# Editing a minibinder against a bacterial Hsp90 ATPase activator homolog

The target is the bacterial Activator of Hsp90 ATPase homolog 1-like protein.

Target sequence: MPLKLIENIKLLLSRDELCGEWSSDDWSGFMMIMGSWMRINPDGTGNYRSWGIGDEGCEHYDFTGEFEWERIGKDKISIHEKGADSPEVIQYRLAKVNGRTELTSLQPKMGTIRLEAFWNFAQIMFKQN

Starting binder sequence: SRKEHLQEMLLFVLKTFAKAFNVSDDVYDEIMRLYERIVENVKSASDMAVAYNEIFAAAQTGSTDALIDEMKKFANQ

Modelled complex:
């Protein structure tokens, strides 16, 4: 197989480290369950779902959204949710923890693990593949 | 909007907490009043995400006092 063809195949199979499916673990406590899911596509698009279900008679929420994204640095992306006035710059961190890849947003002045949740999901996101 | 989604997530947490811990009517009214002030004071989705995360962390302790103290930080700024 020619070397240039091999390089072209590798480029076609190479994609951004953020591309794929991400989900939180289900959080449960004081009679509620919450979770989130997100897909980041190589073509610069993505979508998400964020949901919460309480006990009988309690409120619930179930949001979906679409966004465009662009890499602007080694650990930085721009996310523009459909319908939003402007994009948001997200600085993120990937870490391998207990055999899973975690995704969090870094917030320099906050420094707590709860404040490191990715983007707006208020949850750490794990790669699902 | 994203800010509105975060507001609804926060309201869900607060109402579920109030029910799960059987807070008194007076405490429930205070929590709801603080929620409304937070919605008025916090302008951006990013700032609302911070408020949501900090208040949710306080709620996870199961302490009504901790929850109210944390809510006051965002309601009064």
């Amino acid at each position: 197989m020619p070397l240039k063809l091999i390089e072209n195949i590798k480029l076609l199979l190479s994609r951004d480290e953020l591309c794929g499916e991400w989900s939180s673990d289900d959080w449960s406590g004081f009679m509620m369950i919450m979770g989130s899911w997100m897909r980041i596509n190589p073509d610069g698009t993505g979508n998400y779902r964020s949901w919460g279900i309480g006990d009988e008679g309690c409120e619930h929420y179930d949001f979906t959204g679409e966004f465009e994204w662009e890499r602007i640095g080694k650990d930085k992306i721009s996310i523009h949710e459909k319908g939003a006035d402007s994009p948001e710059v997200i600085q993120y961190r990937l870490a391998k923890v207990n055999g899973r890849t975690e995704l969090t947003s870094l917030q320099p002045k906050m420094g707590t693990i709860r404040l490191e949740a990715f983007w707006n999901f208020a949850q750490i996101m794990f790669k699902q593949n | 909007s994203r800010k509105e989604h975060l507001q609804e997530m926060l309201l869900f947490v607060l109402k579920t907490f109030a029910k799960a811990f059987n807070v008194s009517d007076d405490v429930y009214d205070e929590i709801m009043r603080l929620y409304e002030r937070i919605v008025e004071n916090v302008k951006s989705a990013s700032d609302m995400a911070v408020a949501y995360n900090e208040i949710f962390a306080a709620a996870q302790t199961g302490s009504t006092d901790a929850l109210i103290d944390e809510m006051k930080k965002f309601a009064n700024q």

Every structure and effect on binding described here is computed, not measured.

## Helix 1 beside the target's Phe30 and Met32

Where T16V+F17Q is made in the first step, the binder's predicted affinity is preserved. Binder Thr16 lies against target Phe30 and Met32, whereas valine meets Met31, Met32 and Glu59. Glutamine at position 17 only grazes Phe30, on which the phenylalanine rested, and helix 3 loses contacts with target Ala122 and Met32. Gains and losses may cancel. The starting design remains the parent sequence, on which the next step builds.

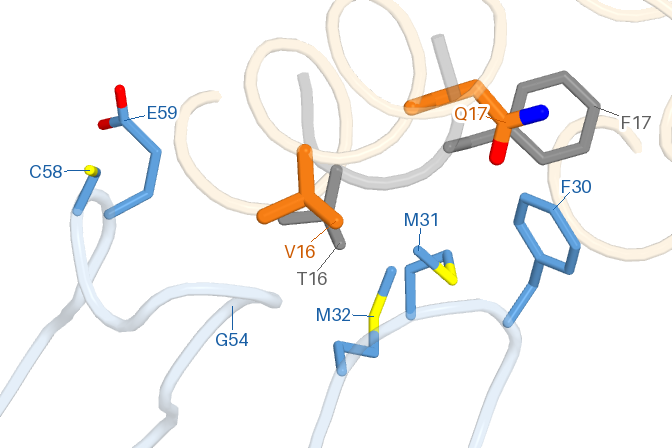
T16V+F17Q near target Phe30, Met31, Met32 and Glu59, with old side chains gray, new ones orange and target residues blue. These views use one predicted model apiece and draw its polar contacts as dashes; the text goes by what most predictions agree on, which may be fewer bonds.

The binder bearing T16N is predicted to stick to the target better than the parent sequence. Asn16 gives up target Phe30, keeps Met32 and adds a hydrogen bond to the backbone of Asp55. Its amide reaches farther than threonine's hydroxyl, which plausibly lets it engage this loop, although contacts elsewhere also shift. The edit is carried forward.

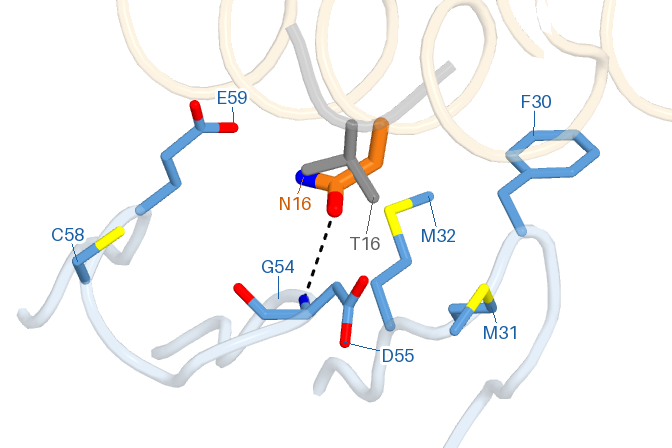
T16N with target Phe30, Met32 and Asp55.

## Helix 3 and the start of helix 1

Should the binder carry V50L+N53M, its affinity is expected to hold steady. Position 50 trades its contact with target Met110 for a glancing approach to Glu116. Position 53, previously just brushing target Ala117, now rests on Ala122. The added hydrophobic bulk seems only to move contact around, and neither edit is kept.

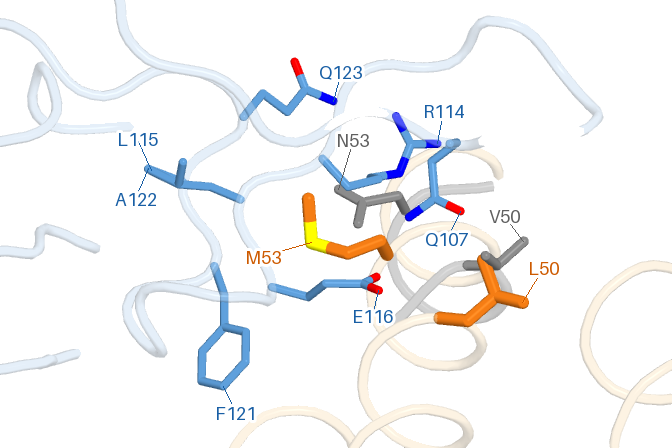
V50L+N53M with target Gln107, Glu116 and Ala122.

The R2H+F17L+N53H variant is modelled to bind about as tightly as the parent sequence. His2 hydrogen-bonds to target Glu88 and Asn120, but lacks arginine's salt bridge to Glu88 and its bond to the Trp119 backbone. Leu17 keeps target Phe30 and adds Met32, while His53 gains Met110, Leu115 and Ala122. New packing may offset the lost charge pairing, and the parent sequence stands.

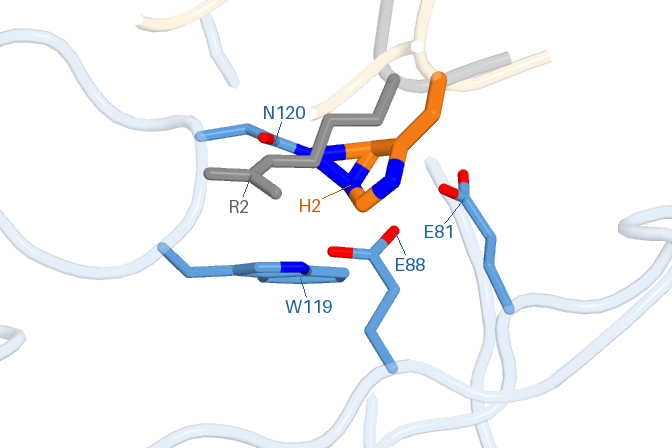
R2H with target Glu88, Trp119 and Asn120.

## The target loops around Phe30 and Asp55

Where N16V+K19Y+A20Y is made, predicted affinity drops sharply. The variant cannot be placed reliably on the target, so its contacts are unknown. In the parent sequence, Asn16 bonds to the target's Asp55 backbone, Lys19 skims that loop, and little Ala20 sits against target Phe30. Losing the amide or crowding in large rings could each be responsible. The edits are discarded.

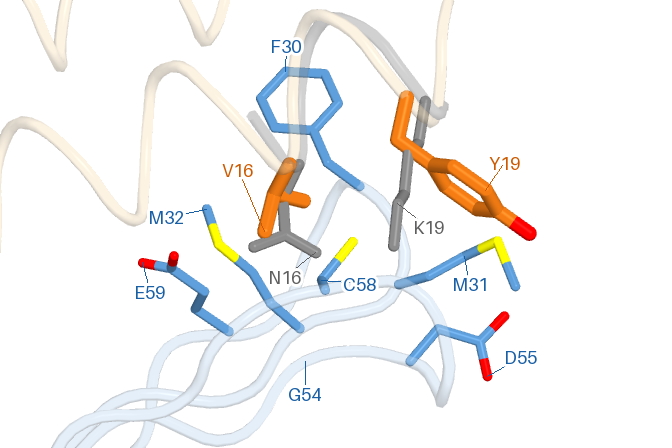
N16V+K19Y with target Phe30, Met32, Asp55 and Cys58.

With E8Q+A59I, the binder is computed to hold the target better than the parent sequence. Gln8 stays against target Phe63 and Ile59 against Phe30, while binder Val13 gains target Met34 and binder Phe17 loses Phe30. Isoleucine offers an aromatic ring more nonpolar surface, and glutamine removes a charge beside another ring. Either could help, and both are kept.

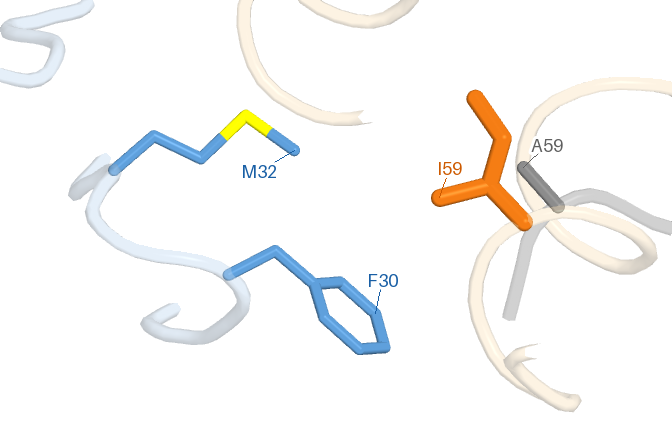
A59I with target Phe30 and Met32.

Should the binder carry K19A, its affinity is predicted to fall. In the current parent sequence, Lys19 lies along target Asp55 and Cys58, forms a salt bridge with Asp55 and hydrogen-bonds to the Glu56 backbone. Alanine retains only a faint touch on Cys58. This isolated edit suggests that the acidic loop suits a long, positive side chain, and lysine stays.

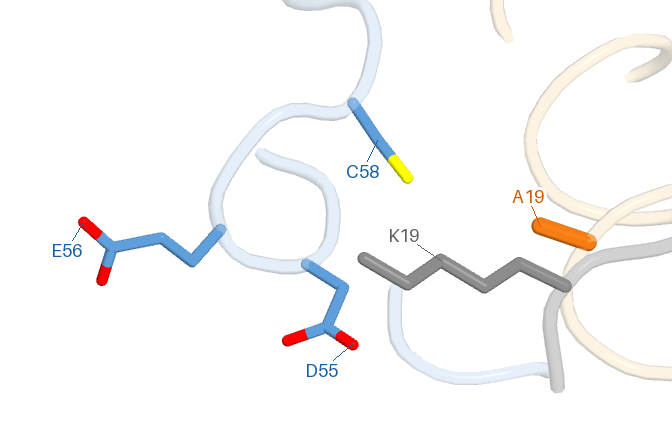
K19A with target Asp55, Glu56 and Cys58.

## The target surface from Gln107 to Ala122

The E40K+V50D variant is expected to bind less tightly than the parent sequence. Position 40 has no lasting target contact with either residue. Val50 hardly reaches target Gln107, whereas Asp50 sits against Pro108. A carboxylate there may shed water without finding a polar partner, but the charge reversal in helix 2 could also matter. Both edits are dropped.

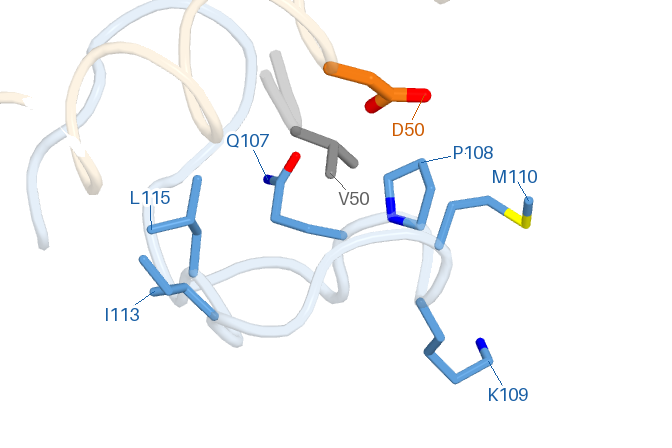
V50D with target Gln107, Pro108 and Met110.

Where L6F+S46D+T64V is made, computed affinity climbs. Leu6 only skims target Asn120, but Phe6 lies against Asn120, Phe121 and Ala122. Neighbouring binder His5 gains contact with target Tyr48 and a hydrogen bond to Asn120. Position 46 stays at the fringe of target Gln107, and position 64 still has no steady partner. The larger ring is the likeliest contributor, though no step isolates it. All three edits join the parent sequence.

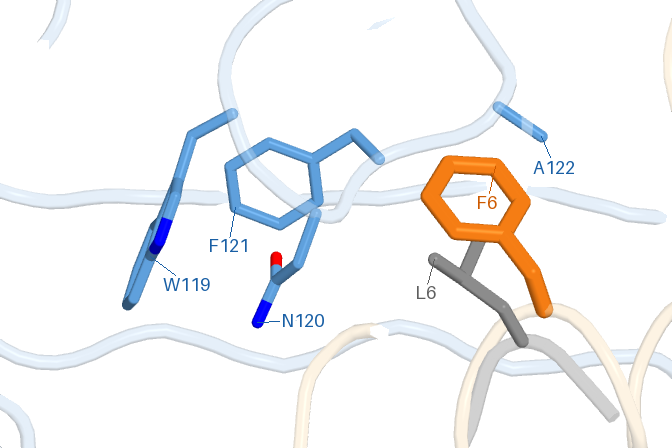
L6F with target Asn120, Phe121 and Ala122.

The binder bearing Y52R is predicted to stick less well than the parent sequence. Arg52 keeps tyrosine's contact with target Ala122 and adds a hydrogen bond to the Asn120 backbone. Nearby, binder Arg2 leaves target Trp119 and bonds to Asn120, while binder His5 switches its bond from Asn120 to target Ser50. The arginine may unsettle this network, or the aromatic ring may be missed. Tyr52 is retained.

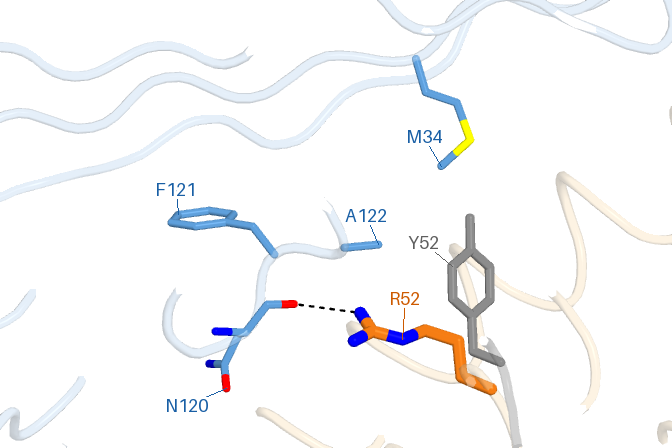
Y52R with target Met34, Asn120 and Ala122.

## The target strands around Met34 and Trp27

Should the binder carry F12Y, its modelled affinity falls. Phe12 nestles among target Met32, Met34, Gly52, Ile53, Gly54, Glu59, His60 and Tyr61. Tyrosine keeps most of these and hydrogen-bonds to the backbone of target Ile33 and Ile53. However, binder Asn16 and Lys19 both lose their hold on target Asp55. Accommodating the hydroxyl apparently costs more than its bonds return, so Phe12 stays.

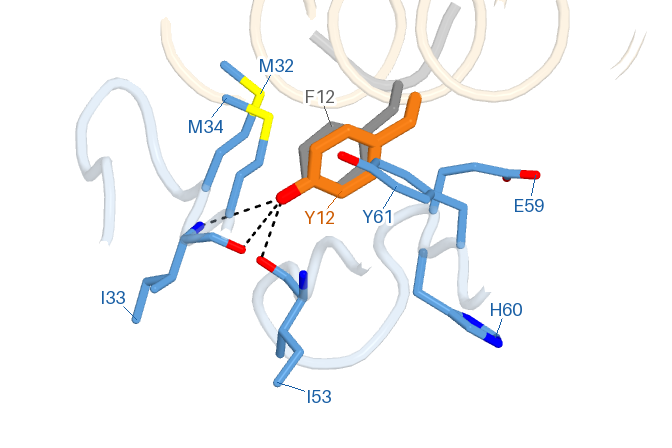
F12Y with target Met32, Ile33, Met34, Ile53 and Tyr61.

The Q60L variant is computed to bind less tightly than the parent sequence. Glutamine and leucine both lie against target Trp27, while elsewhere binder Val13 loses target Met34. That may reflect a small shift in seating, but the contacts do not clearly explain the result. The edit is set aside.

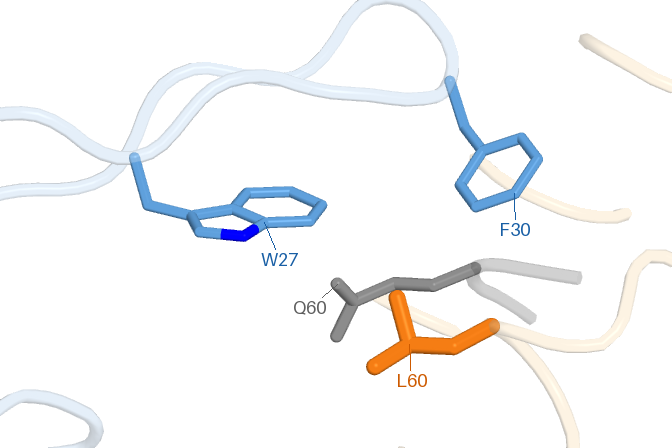
Q60L with target Trp27 and Phe30.

## Helix 1 along the target's Glu59 and Phe63

Where H5R+M32E is made, predicted affinity is essentially unchanged. Arg5 keeps histidine's contact with target Phe63 and its bond to Asn120, but exchanges Tyr48 for a salt bridge with Glu81. The binder's own position 32 makes no stable target contact before or after. The exchange looks roughly even, and neither edit is adopted.

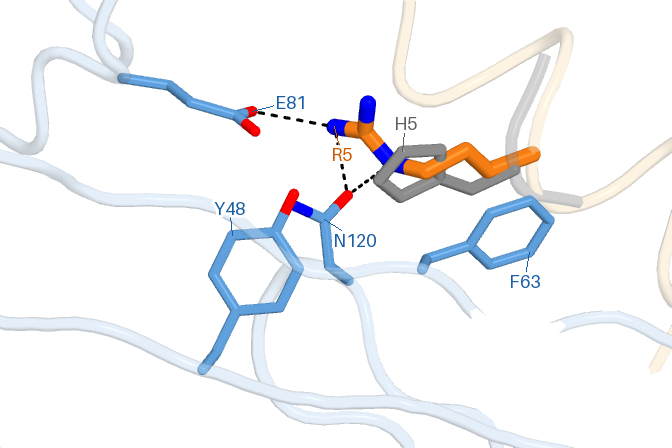
H5R with target Tyr48, Phe63, Glu81 and Asn120.

The binder bearing K15A+F21M is expected to stick better than the parent sequence. Ala15 still touches target Glu59, without lysine's salt bridge, and Met21 takes over phenylalanine's contact with target Phe30. Nothing in these contacts accounts for the gain. Flexible methionine may fit the ring better, and exposed salt bridges often contribute little. Both edits are carried forward.

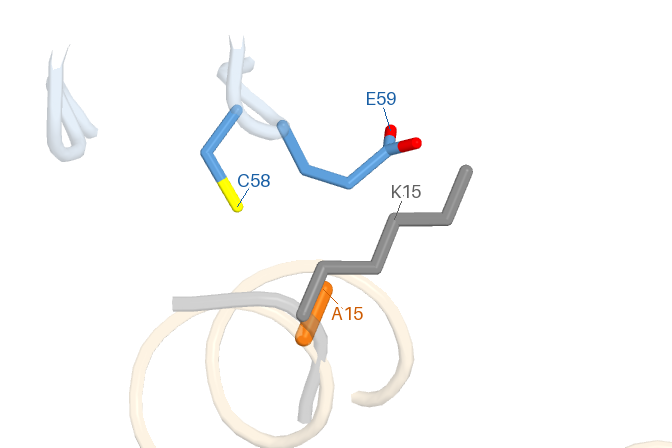
K15A with target Cys58 and Glu59.

Should the binder carry F6A+Q8R+N16L, its affinity is predicted to fall steeply. No dependable bound arrangement emerges, leaving only the old contacts to reason from. Phe6 rests on target Asn120 and Gln8 on Phe63, while Asn16 bonds to the backbone of target Asp55 and Glu59. Leucine's side chain cannot make those bonds, though the lost ring and added charge may also hurt. The edits are rejected.

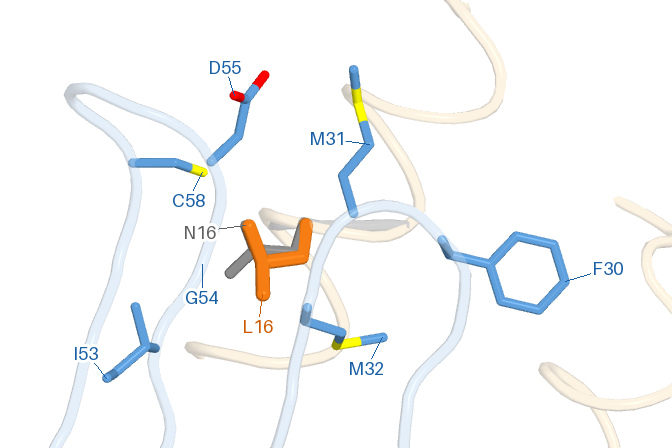
N16L, overlaid on the parent sequence's pose, with target Met32, Asp55 and Cys58.

The L11M variant is modelled to bind about as tightly as the parent sequence. Both side chains lean on target Glu59, and their similar size and nonpolar character probably make them interchangeable here. Leu11 remains.

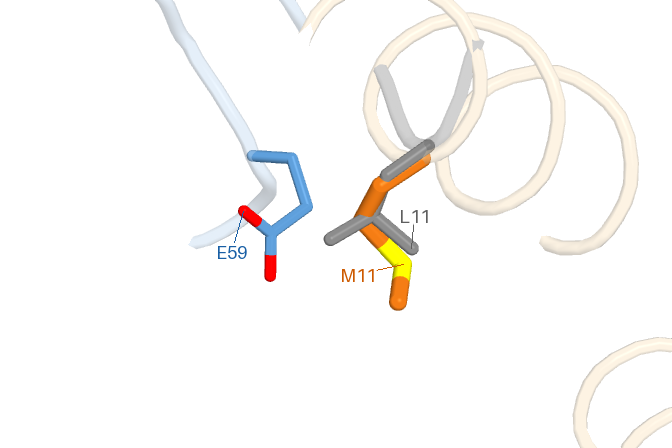
L11M with target Glu59.

## The whole interface

The best design carries L6F+E8Q+K15A+T16N+F21M+S46D+A59I+T64V. It is predicted to bind far better than the starting binder, with a confidently modelled interface.

Final binder sequence: SRKEHFQQMLLFVLANFAKAMNVSDDVYDEIMRLYERIVENVKSADDMAVAYNEIFAAIQTGSVDALIDEMKKFANQ

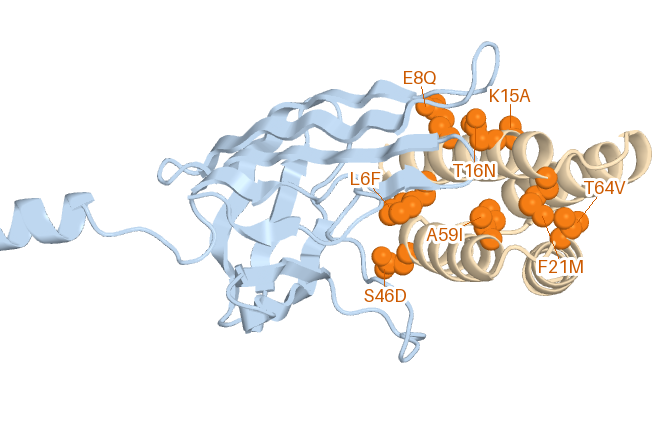
The final complex, with the target pale blue, the binder pale orange and side chains that differ from the start as orange spheres.

The predictions favor an interface carried mainly by helix 1, with phenylalanine at binder position 12 seated among target Met32, Met34 and Tyr61. Beside it, the target's acidic loop prefers polar partners: asparagine at 16 for its backbone and lysine at 19 for Asp55. Single edits support each of these choices.

Around the target's Phe30, the favored design presents nonpolar side chains, namely Phe17, Ala20, Met21 and Ile59. At the start of helix 1, Arg2, His5 and Phe6 gather around target Asn120, and neutral Gln8 meets Phe63. The new residues at 6, 8, 21 and 59 arrive with other edits, so their individual worth is uncertain. Helix 3 adds Phe56 on target Trp27 and Met34, and does better in the predictions with Tyr52 than arginine against Ala122, and with Gln60 than leucine against Trp27.

The predictions disfavor adding a hydroxyl at 12 or trimming 19 to alanine. They also caution against replacing Asn16 with a hydrophobic residue, a change shared by both steep losses, though never made alone. An extra polar contact is not enough to justify an edit: Tyr12 and Arg52 each make new hydrogen bonds, yet their neighbours lose others and predicted affinity falls.